Designing a nanobody against Helicobacter pylori beta-lactamase

The surface that this nanobody covers on Helicobacter pylori beta-lactamase is built mostly from helices. It offers aliphatic and aromatic side chains to pack against, interspersed with amides and charged groups. Every verdict on binding below comes from a predicted score for the interface, and the structures too are computed rather than measured.

Target sequence: MAEPTPEELVLLGIKSYEKQDFSKAKGYFEKACDLNNGGGCSNLGVLYQNGEGVEKNLIKAAYLYSRACELKGSDGCGALGVLYYNGDGVKQDSKKAVALFEKACKLGYKKACEMLKELR

Starting nanobody: QVQLVESGGGVVQPGRSLRLSCAASGFTFSSSDMGWYRQAPGKQRELVAYISDDGSKTRYADSVKGRFTISRDNSKNTMYLQMNSLKPEDTAVYYCARLFGYFGLRIYWGQGTQVTVSS

Predicted complex (target, then binder):
Amino acid sequence: MAEPTPEELVLLGIKSYEKQDFSKAKGYFEKACDLNNGGGCSNLGVLYQNGEGVEKNLIKAAYLYSRACELKGSDGCGALGVLYYNGDGVKQDSKKAVALFEKACKLGYKKACEMLKELR
Amino acid sequence: QVQLVESGGGVVQPGRSLRLSCAASGFTFSSSDMGWYRQAPGKQRELVAYISDDGSKTRYADSVKGRFTISRDNSKNTMYLQMNSLKPEDTAVYYCARLFGYFGLRIYWGQGTQVTVSS
């Protein structure tokens, strides 16, 4: 059988996550992130942020969101922005948070654009 | 400024119900995903329930599925948590939270309201 594409892996991961099968979700998101899929990295970051199927680890979540953002994943940029806004797993830094929301907004993540309106 | 004010907590016997409310202000409630977190003594804060901005999508922790119902009234800037069939393990401080995105990345949370389930 042909191997799933990174995009299919993310979809399989999301389906597993919605069924609360976090072990399967983690496996699918890891494979997608290893294949440089930004959505895979950001969704894996969510598992670490929430401690779902893994021990909660905000430092690792921040790393994964940063990697997703470098891969032009707008949701990863926005998520990292929230971590900097709150100082979760990183040293709080409102200037970095705003810059990350700006990047996410320009990449098409409308919720980040909404966040900017509140911060400005 | 942003305010999230929880109410409705209290002490109840096992098997009883409580309804928590969260009054929100200082942000656009109707365009915000929301949720309830809880923190038991000595444990990490955990997401209990999620609700999307328009209320069309909900998600629950396994430990509360079938017993708790999240809802919202955007006209009143208020979110609710109906907690039925309460158990001692539901004892925690419950926090209203504004969330970023479907998977519940927390932006703010309130001061919390204590729920204690004991005989």

Numbering is sequential along each chain, with no antibody scheme, and "position" always refers to the binder. At the start, the binder's CDR3 loop supplies most contacts, reaching from target Y17 and E18 across V82 to M115 and E118. CDR1 and CDR2 each pair an aspartate with target K111, and the framework meets target Q20. Each step alters the running best, initially this starting design, and is compared with it.

Step 1. The changes F to V at position 27 and I to T at position 107 are predicted to be severely damaging. The phenylalanine only grazes target E118, whereas the isoleucine lies against target V82, Y85 and M115. The variant has no reliable pose, but a small polar threonine is plausibly a poor match for that hydrophobic patch.

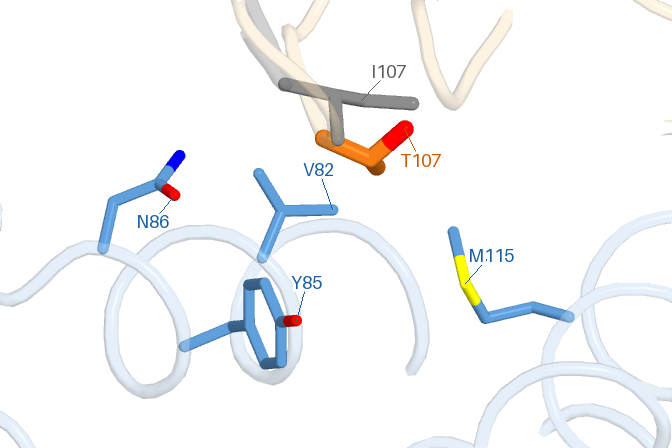
I to T at position 107, with the old side chain gray, the new one orange, and target V82, Y85, N86 and M115 blue. Dashes in these pictures mark polar contacts in a single prediction; the description keeps to bonds found in a majority of the models.

Step 2. With F to Q at position 103 and R to S at position 106, the design is inferior by the score. It gives up a ring resting on target I14, Y17 and V46, and a salt bridge to target D88. The new contacts are uncertain, and neither loss can be singled out.

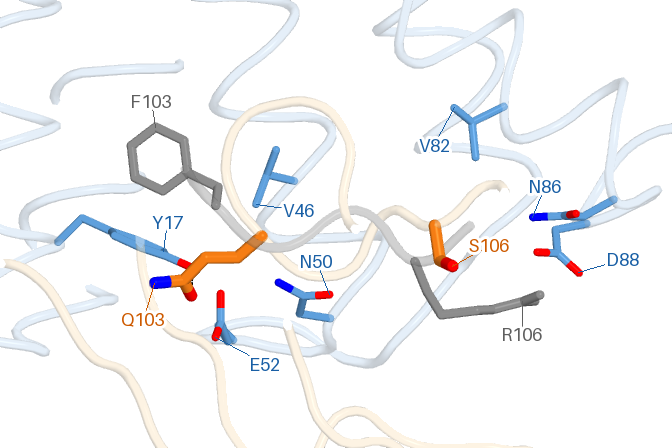
F to Q at position 103 and R to S at position 106, with target Y17, V46, N86 and D88.

Step 3. Combining D to G at position 53 with I to S at position 107 is predicted to be strongly deleterious. No dependable complex emerges. Glycine cannot keep the salt bridge to target K111, and serine, like threonine, probably offers too little nonpolar surface to target V82 and M115.

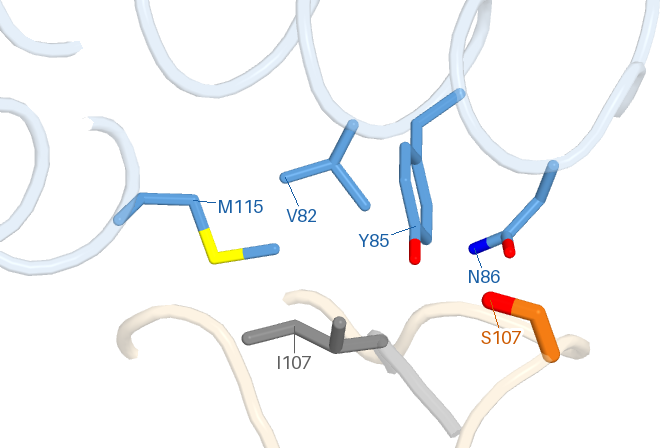
I to S at position 107, laid onto the earlier design's pose, with target V82, Y85, N86 and M115.

Step 4. T to Q at position 28 and G to I at position 101 give a far inferior design by the score. Both original residues make only glancing contact, the threonine with target E118 and the glycine with target Y109 and K111. Those contacts do not explain the result, and the variant cannot be placed with confidence. Perhaps the loop needs glycine's flexibility.

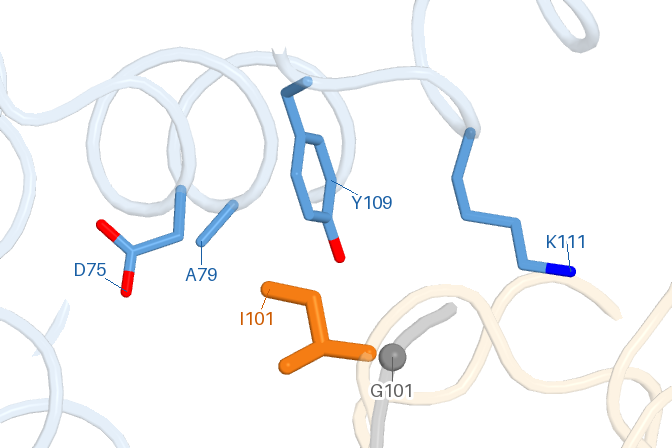
G to I at position 101, with target D75, A79, Y109 and K111.

Step 5. The pair R to N at position 98 and Y to I at position 102 is predicted to be highly damaging. Short, neutral asparagine cannot replace the salt bridge to target E118, and isoleucine has no hydroxyl to hydrogen bond with target E18. The pose is unresolved, as is each change's share of the damage.

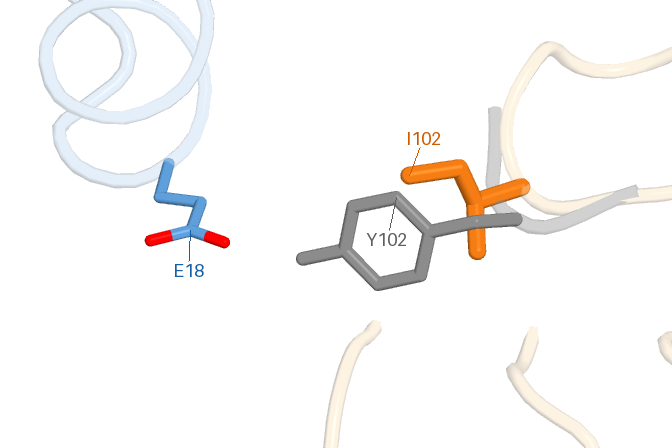
Y to I at position 102, with target E18.

Step 6. L to P at position 105 and R to P at position 106 are together predicted to be advantageous, and both enter the running best. The first proline keeps leucine's packing against target Q49, A79 and V82. The second keeps the backbone hydrogen bond to target N86 but drops the salt bridge to D88. Elsewhere, target K111 trades its salt bridge with binder D33 for a backbone hydrogen bond with binder S31, and binder F103 leaves target V46. Proline restricts backbone rotation, so the pair may hold the loop in a suitable shape.

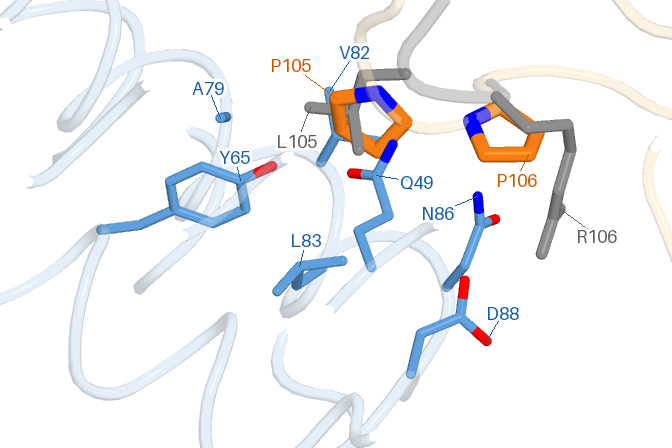
L to P at position 105 and R to P at position 106, with target Q49, A79, V82, N86 and D88.

Step 7. Changing F to Y at position 100 and P to I at position 105 is predicted to be neutral, and neither change is kept. Tyrosine retains most of the ring's packing, including target G78, V82 and A112, and adds a hydrogen bond to target D75. Isoleucine covers the same residues as proline, suggesting that this site accepts several medium-sized aliphatic shapes.

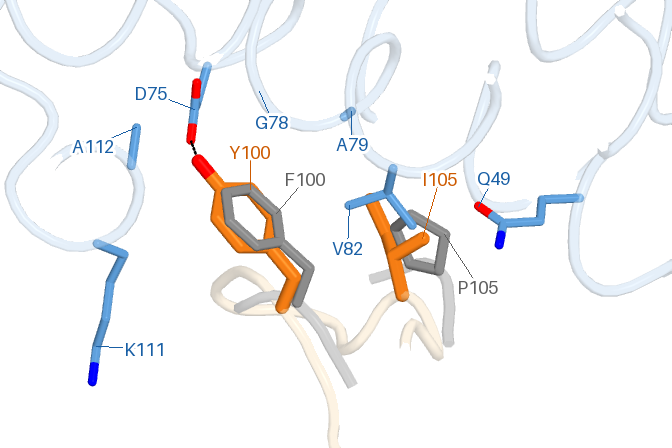
F to Y at position 100 and P to I at position 105, with target Q49, D75, A79 and V82.

Step 8. A variant with T to I at position 58 and P to Y at position 105 is markedly inferior by the score. Position 58 has no lasting contact either way. Tyrosine keeps target A79 but exchanges Q49 and V82 for V46 and Y65, while positions 106 and 107 lose their backbone hydrogen bonds to target N86. The large ring appears to displace the loop, at a cost that new contacts elsewhere do not repay.

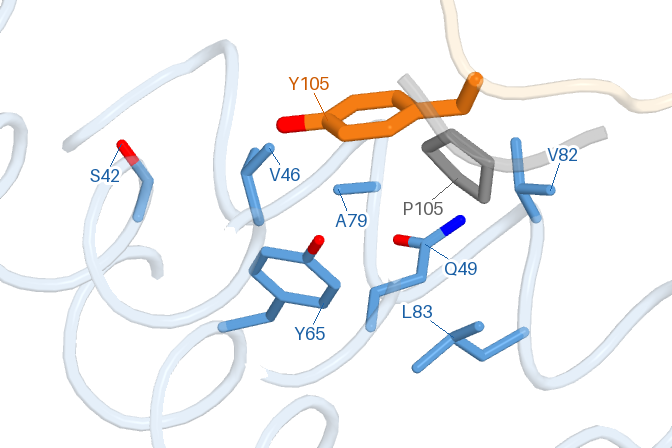
P to Y at position 105, with target V46, Q49, Y65, A79 and V82.

Step 9. Next come Y to N at position 102 and I to T at position 107, predicted to be very deleterious. Asparagine loses the hydrogen bond to target E18. Threonine still touches target V82 and M115, but the backbone bond to target N86 disappears. Together with steps 1 and 3, this points toward a need for isoleucine at position 107.

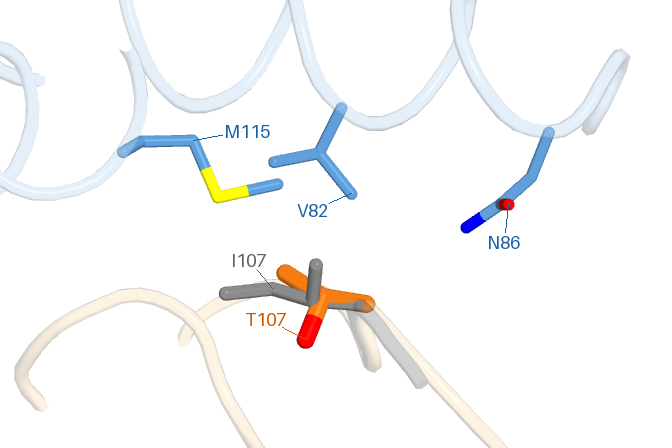
I to T at position 107, with target V82, N86 and M115.

Step 10. R to Y at position 98, paired with I to V at position 107, is predicted to be strongly damaging. Tyrosine leans on target M115 in place of the salt bridge to E118. Valine, one carbon smaller than isoleucine, holds target V82 and N86 but no longer reaches M115. Either the lost charge or the shorter reach could be responsible.

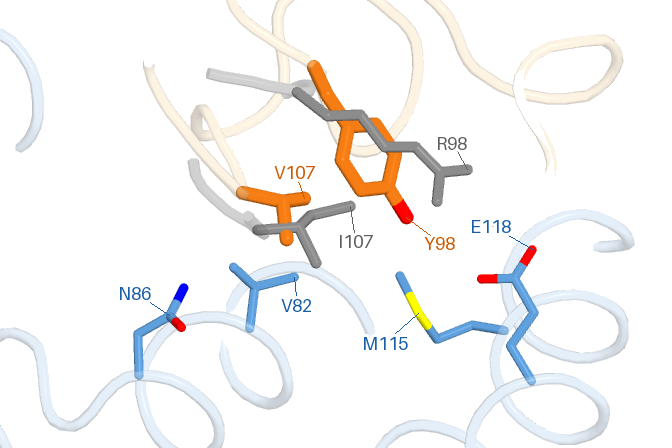
I to V at position 107 and R to Y at position 98, with target V82, N86, M115 and E118.

Step 11. After G to L at position 104 and Y to I at position 108, the design is far inferior by the score. Glycine's backbone hydrogen bond to target Q49 gives way to leucine packing against target D75 and Y109. Position 108 loses its hold on target Y85, and binder I107 slips off target V82, which suggests a wider shift of the loop.

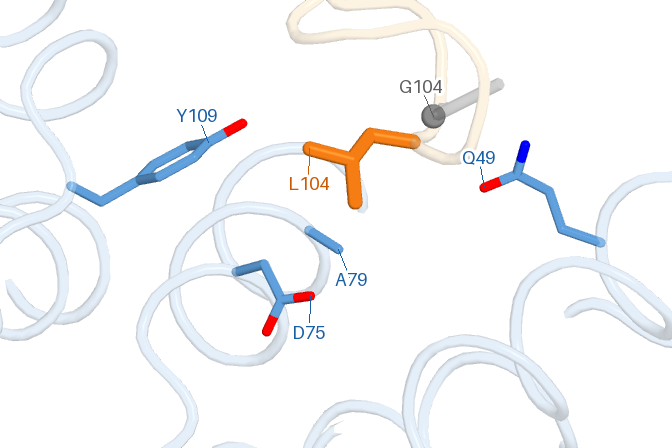
G to L at position 104, with target Q49, D75, A79 and Y109.

Step 12. The changes R to Y at position 59 and G to Q at position 104 are predicted to be severely deleterious. Arginine lies along target Y17, Q20 and F22, hydrogen bonding to Y17 and pairing with E52, whereas tyrosine merely brushes this area. Glutamine loses glycine's backbone bond to target Q49. Both sites thus exchange definite contacts for marginal ones.

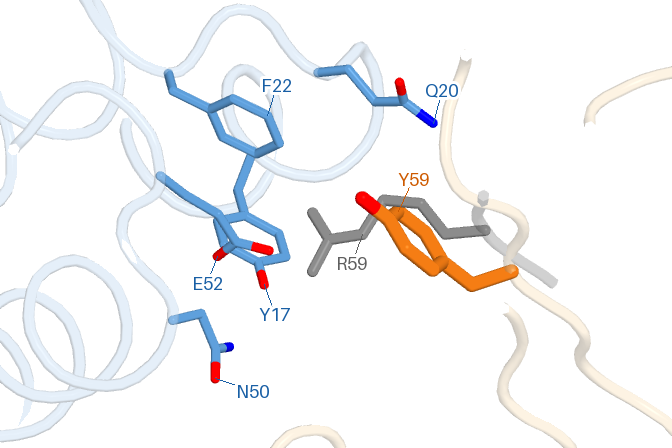
R to Y at position 59, with target Y17, Q20, F22 and E52.

Step 13. Introducing F to L at position 100 and P to K at position 106 is predicted to be highly damaging. This removes a ring lodged among target G78, V82, F101, Y109, K111 and A112, along with a proline that may steady the loop beside target N86. Without a trustworthy pose, the cause stays open.

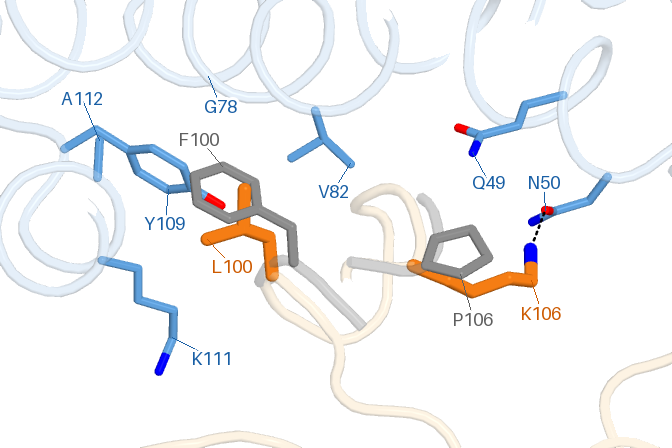
F to L at position 100 and P to K at position 106, with target G78, V82, Y109, K111 and A112.

Step 14. G to P at position 104 and P to G at position 105 leave the design greatly inferior by the score. Its placement is uncertain. The swap stiffens the backbone where glycine bonds to target Q49 and removes the side chain covering target A79 and V82, so it probably disturbs both loop shape and packing.

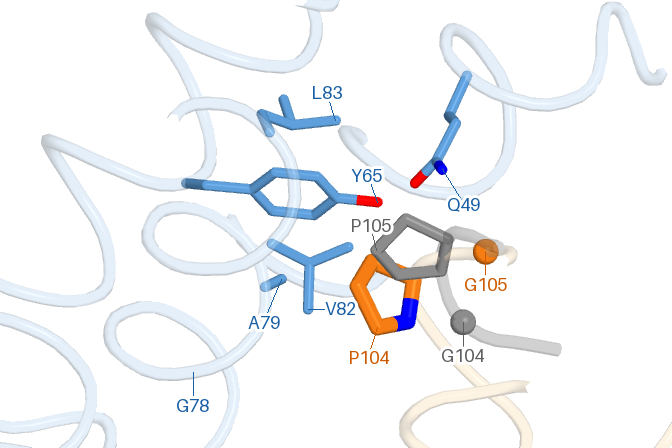
G to P at position 104 and P to G at position 105, with target Q49, A79 and V82.

Step 15. Together, R to N at position 98 and F to V at position 100 are predicted to be strongly deleterious. No convincing pose results. The charge that pairs with target E118 is gone, and the side chain facing target G78 and V82 shrinks. Steps 5 and 10 also remove this arginine, making it the likelier cause.

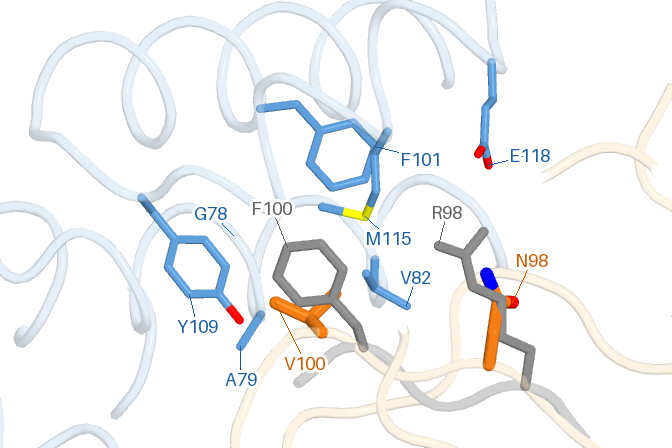
F to V at position 100 and R to N at position 98, with target G78, V82, M115 and E118.

Step 16. With R to Y at position 59 and P to R at position 106, the variant is inferior by the score. The restored arginine regains the salt bridge to target D88 and engages target N86 more fully. Tyrosine at position 59 keeps only the packing against target Q20. Losing contact with target Y17, or losing proline's rigidity, may outweigh the added polar bonds.

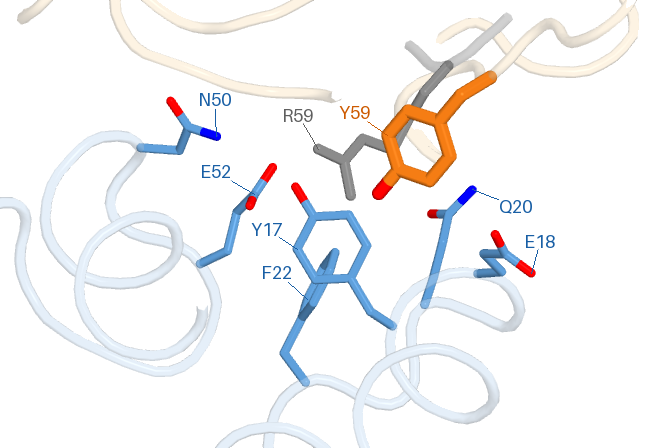
R to Y at position 59, with target Y17, E18, Q20, F22 and E52.

Step 17. The combination of T to I at position 58 and G to P at position 104 is predicted to be severely damaging. The variant has no reliable pose, but in the running best position 58 makes no steady contact, while the glycine bonds to target Q49. Leucine, glutamine and proline at position 104 all accompany large losses, suggesting a backbone shape best suited to glycine.

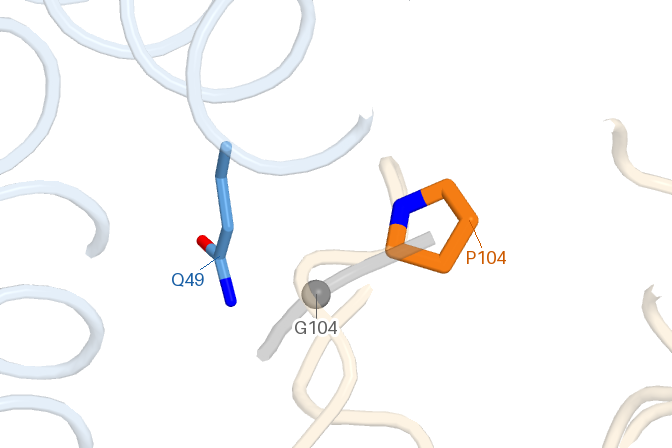
G to P at position 104, with target Q49.

Step 18. R to I at position 59 and F to V at position 100 are predicted to be beneficial, and both join the running best. Isoleucine gives up arginine's polar bonds but packs against target Y17, E18 and Q20, keeping the Y17 contact that tyrosine loses. Valine trades the ring's broad contacts for target V82 and M115, while binder I107 regains target Y85 and binder F103 meets target E18. Compact branched side chains may let their neighbours settle better, though neither change can take the credit alone. The result also strengthens the case that losing arginine is the problem in step 15.

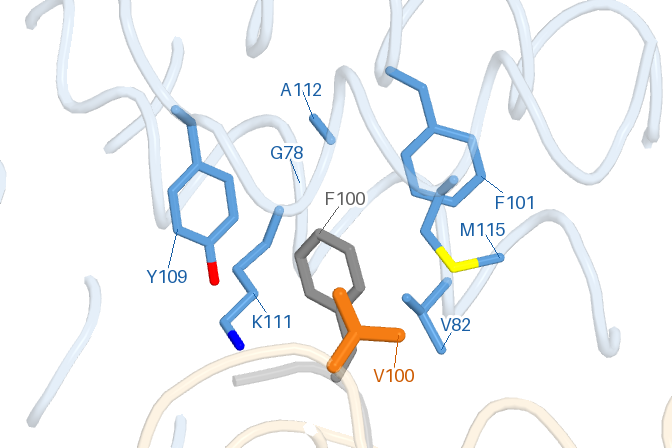
F to V at position 100, with target G78, V82, Y109 and M115.

Step 19. Changing D to E at position 53 and Y to T at position 102 gives a design that is superior by the score, and both changes are kept. In the preceding design the aspartate only skims target K111, whereas glutamate, one methylene longer, forms a salt bridge with it. Threonine gives up the hydrogen bond to target E18 and just grazes target Y109. The added reach is a plausible explanation, although the changes are not tested separately.

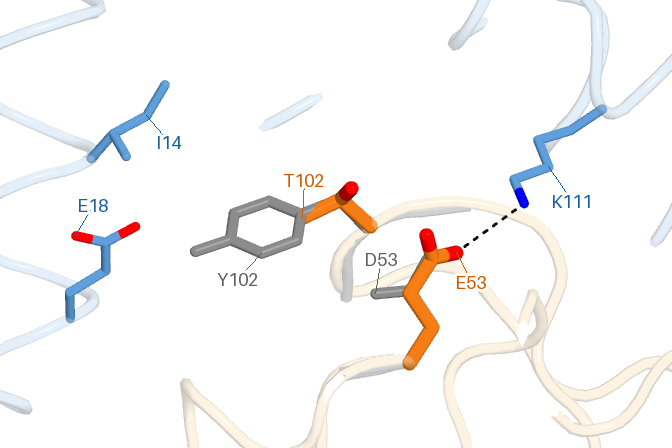
Y to T at position 102 and D to E at position 53, with target I14, E18 and K111.

The overall best is the design from step 19, which is far superior to the start by the score and has a confidently predicted interface. It carries the new binder residues E53, I59, V100, T102, P105 and P106.

Final nanobody: QVQLVESGGGVVQPGRSLRLSCAASGFTFSSSDMGWYRQAPGKQRELVAYISEDGSKTIYADSVKGRFTISRDNSKNTMYLQMNSLKPEDTAVYYCARLVGTFGPPIYWGQGTQVTVSS

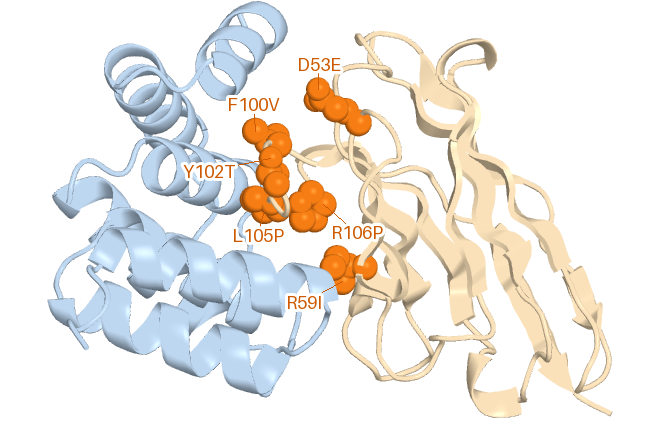
The whole final complex, with the target pale blue, the binder pale orange, and side chains that differ from the start as orange spheres.

What does this target want from a binder? Because the changes come in pairs, the preferences at single positions are inferences. The predictions favor aliphatic cover for the patch around target A79, V82 and M115: isoleucine at position 107, proline or a similarly modest side chain at 105, and valine at 100, where an aromatic ring is also accommodated. Binder F103 rests on target Y17 and V46, and binder Y108 on target Y85. The favored loop keeps glycines at positions 101 and 104, the proline pair, and backbone hydrogen bonds from positions 106 and 107 to target N86.

Around this core, the predictions favor charges long enough to reach their partners, with arginine at position 98 for target E118 and glutamate at 53 for target K111. Binder K57 also pairs with target E18 in the final model, and isoleucine at position 59 suits the surface around target Y17, Q20 and F22. The predictions disfavor smaller or polar residues at position 107, tyrosine at 59 or 105, any of the tested replacements for glycine at 104, and loss of the positive charge at 98.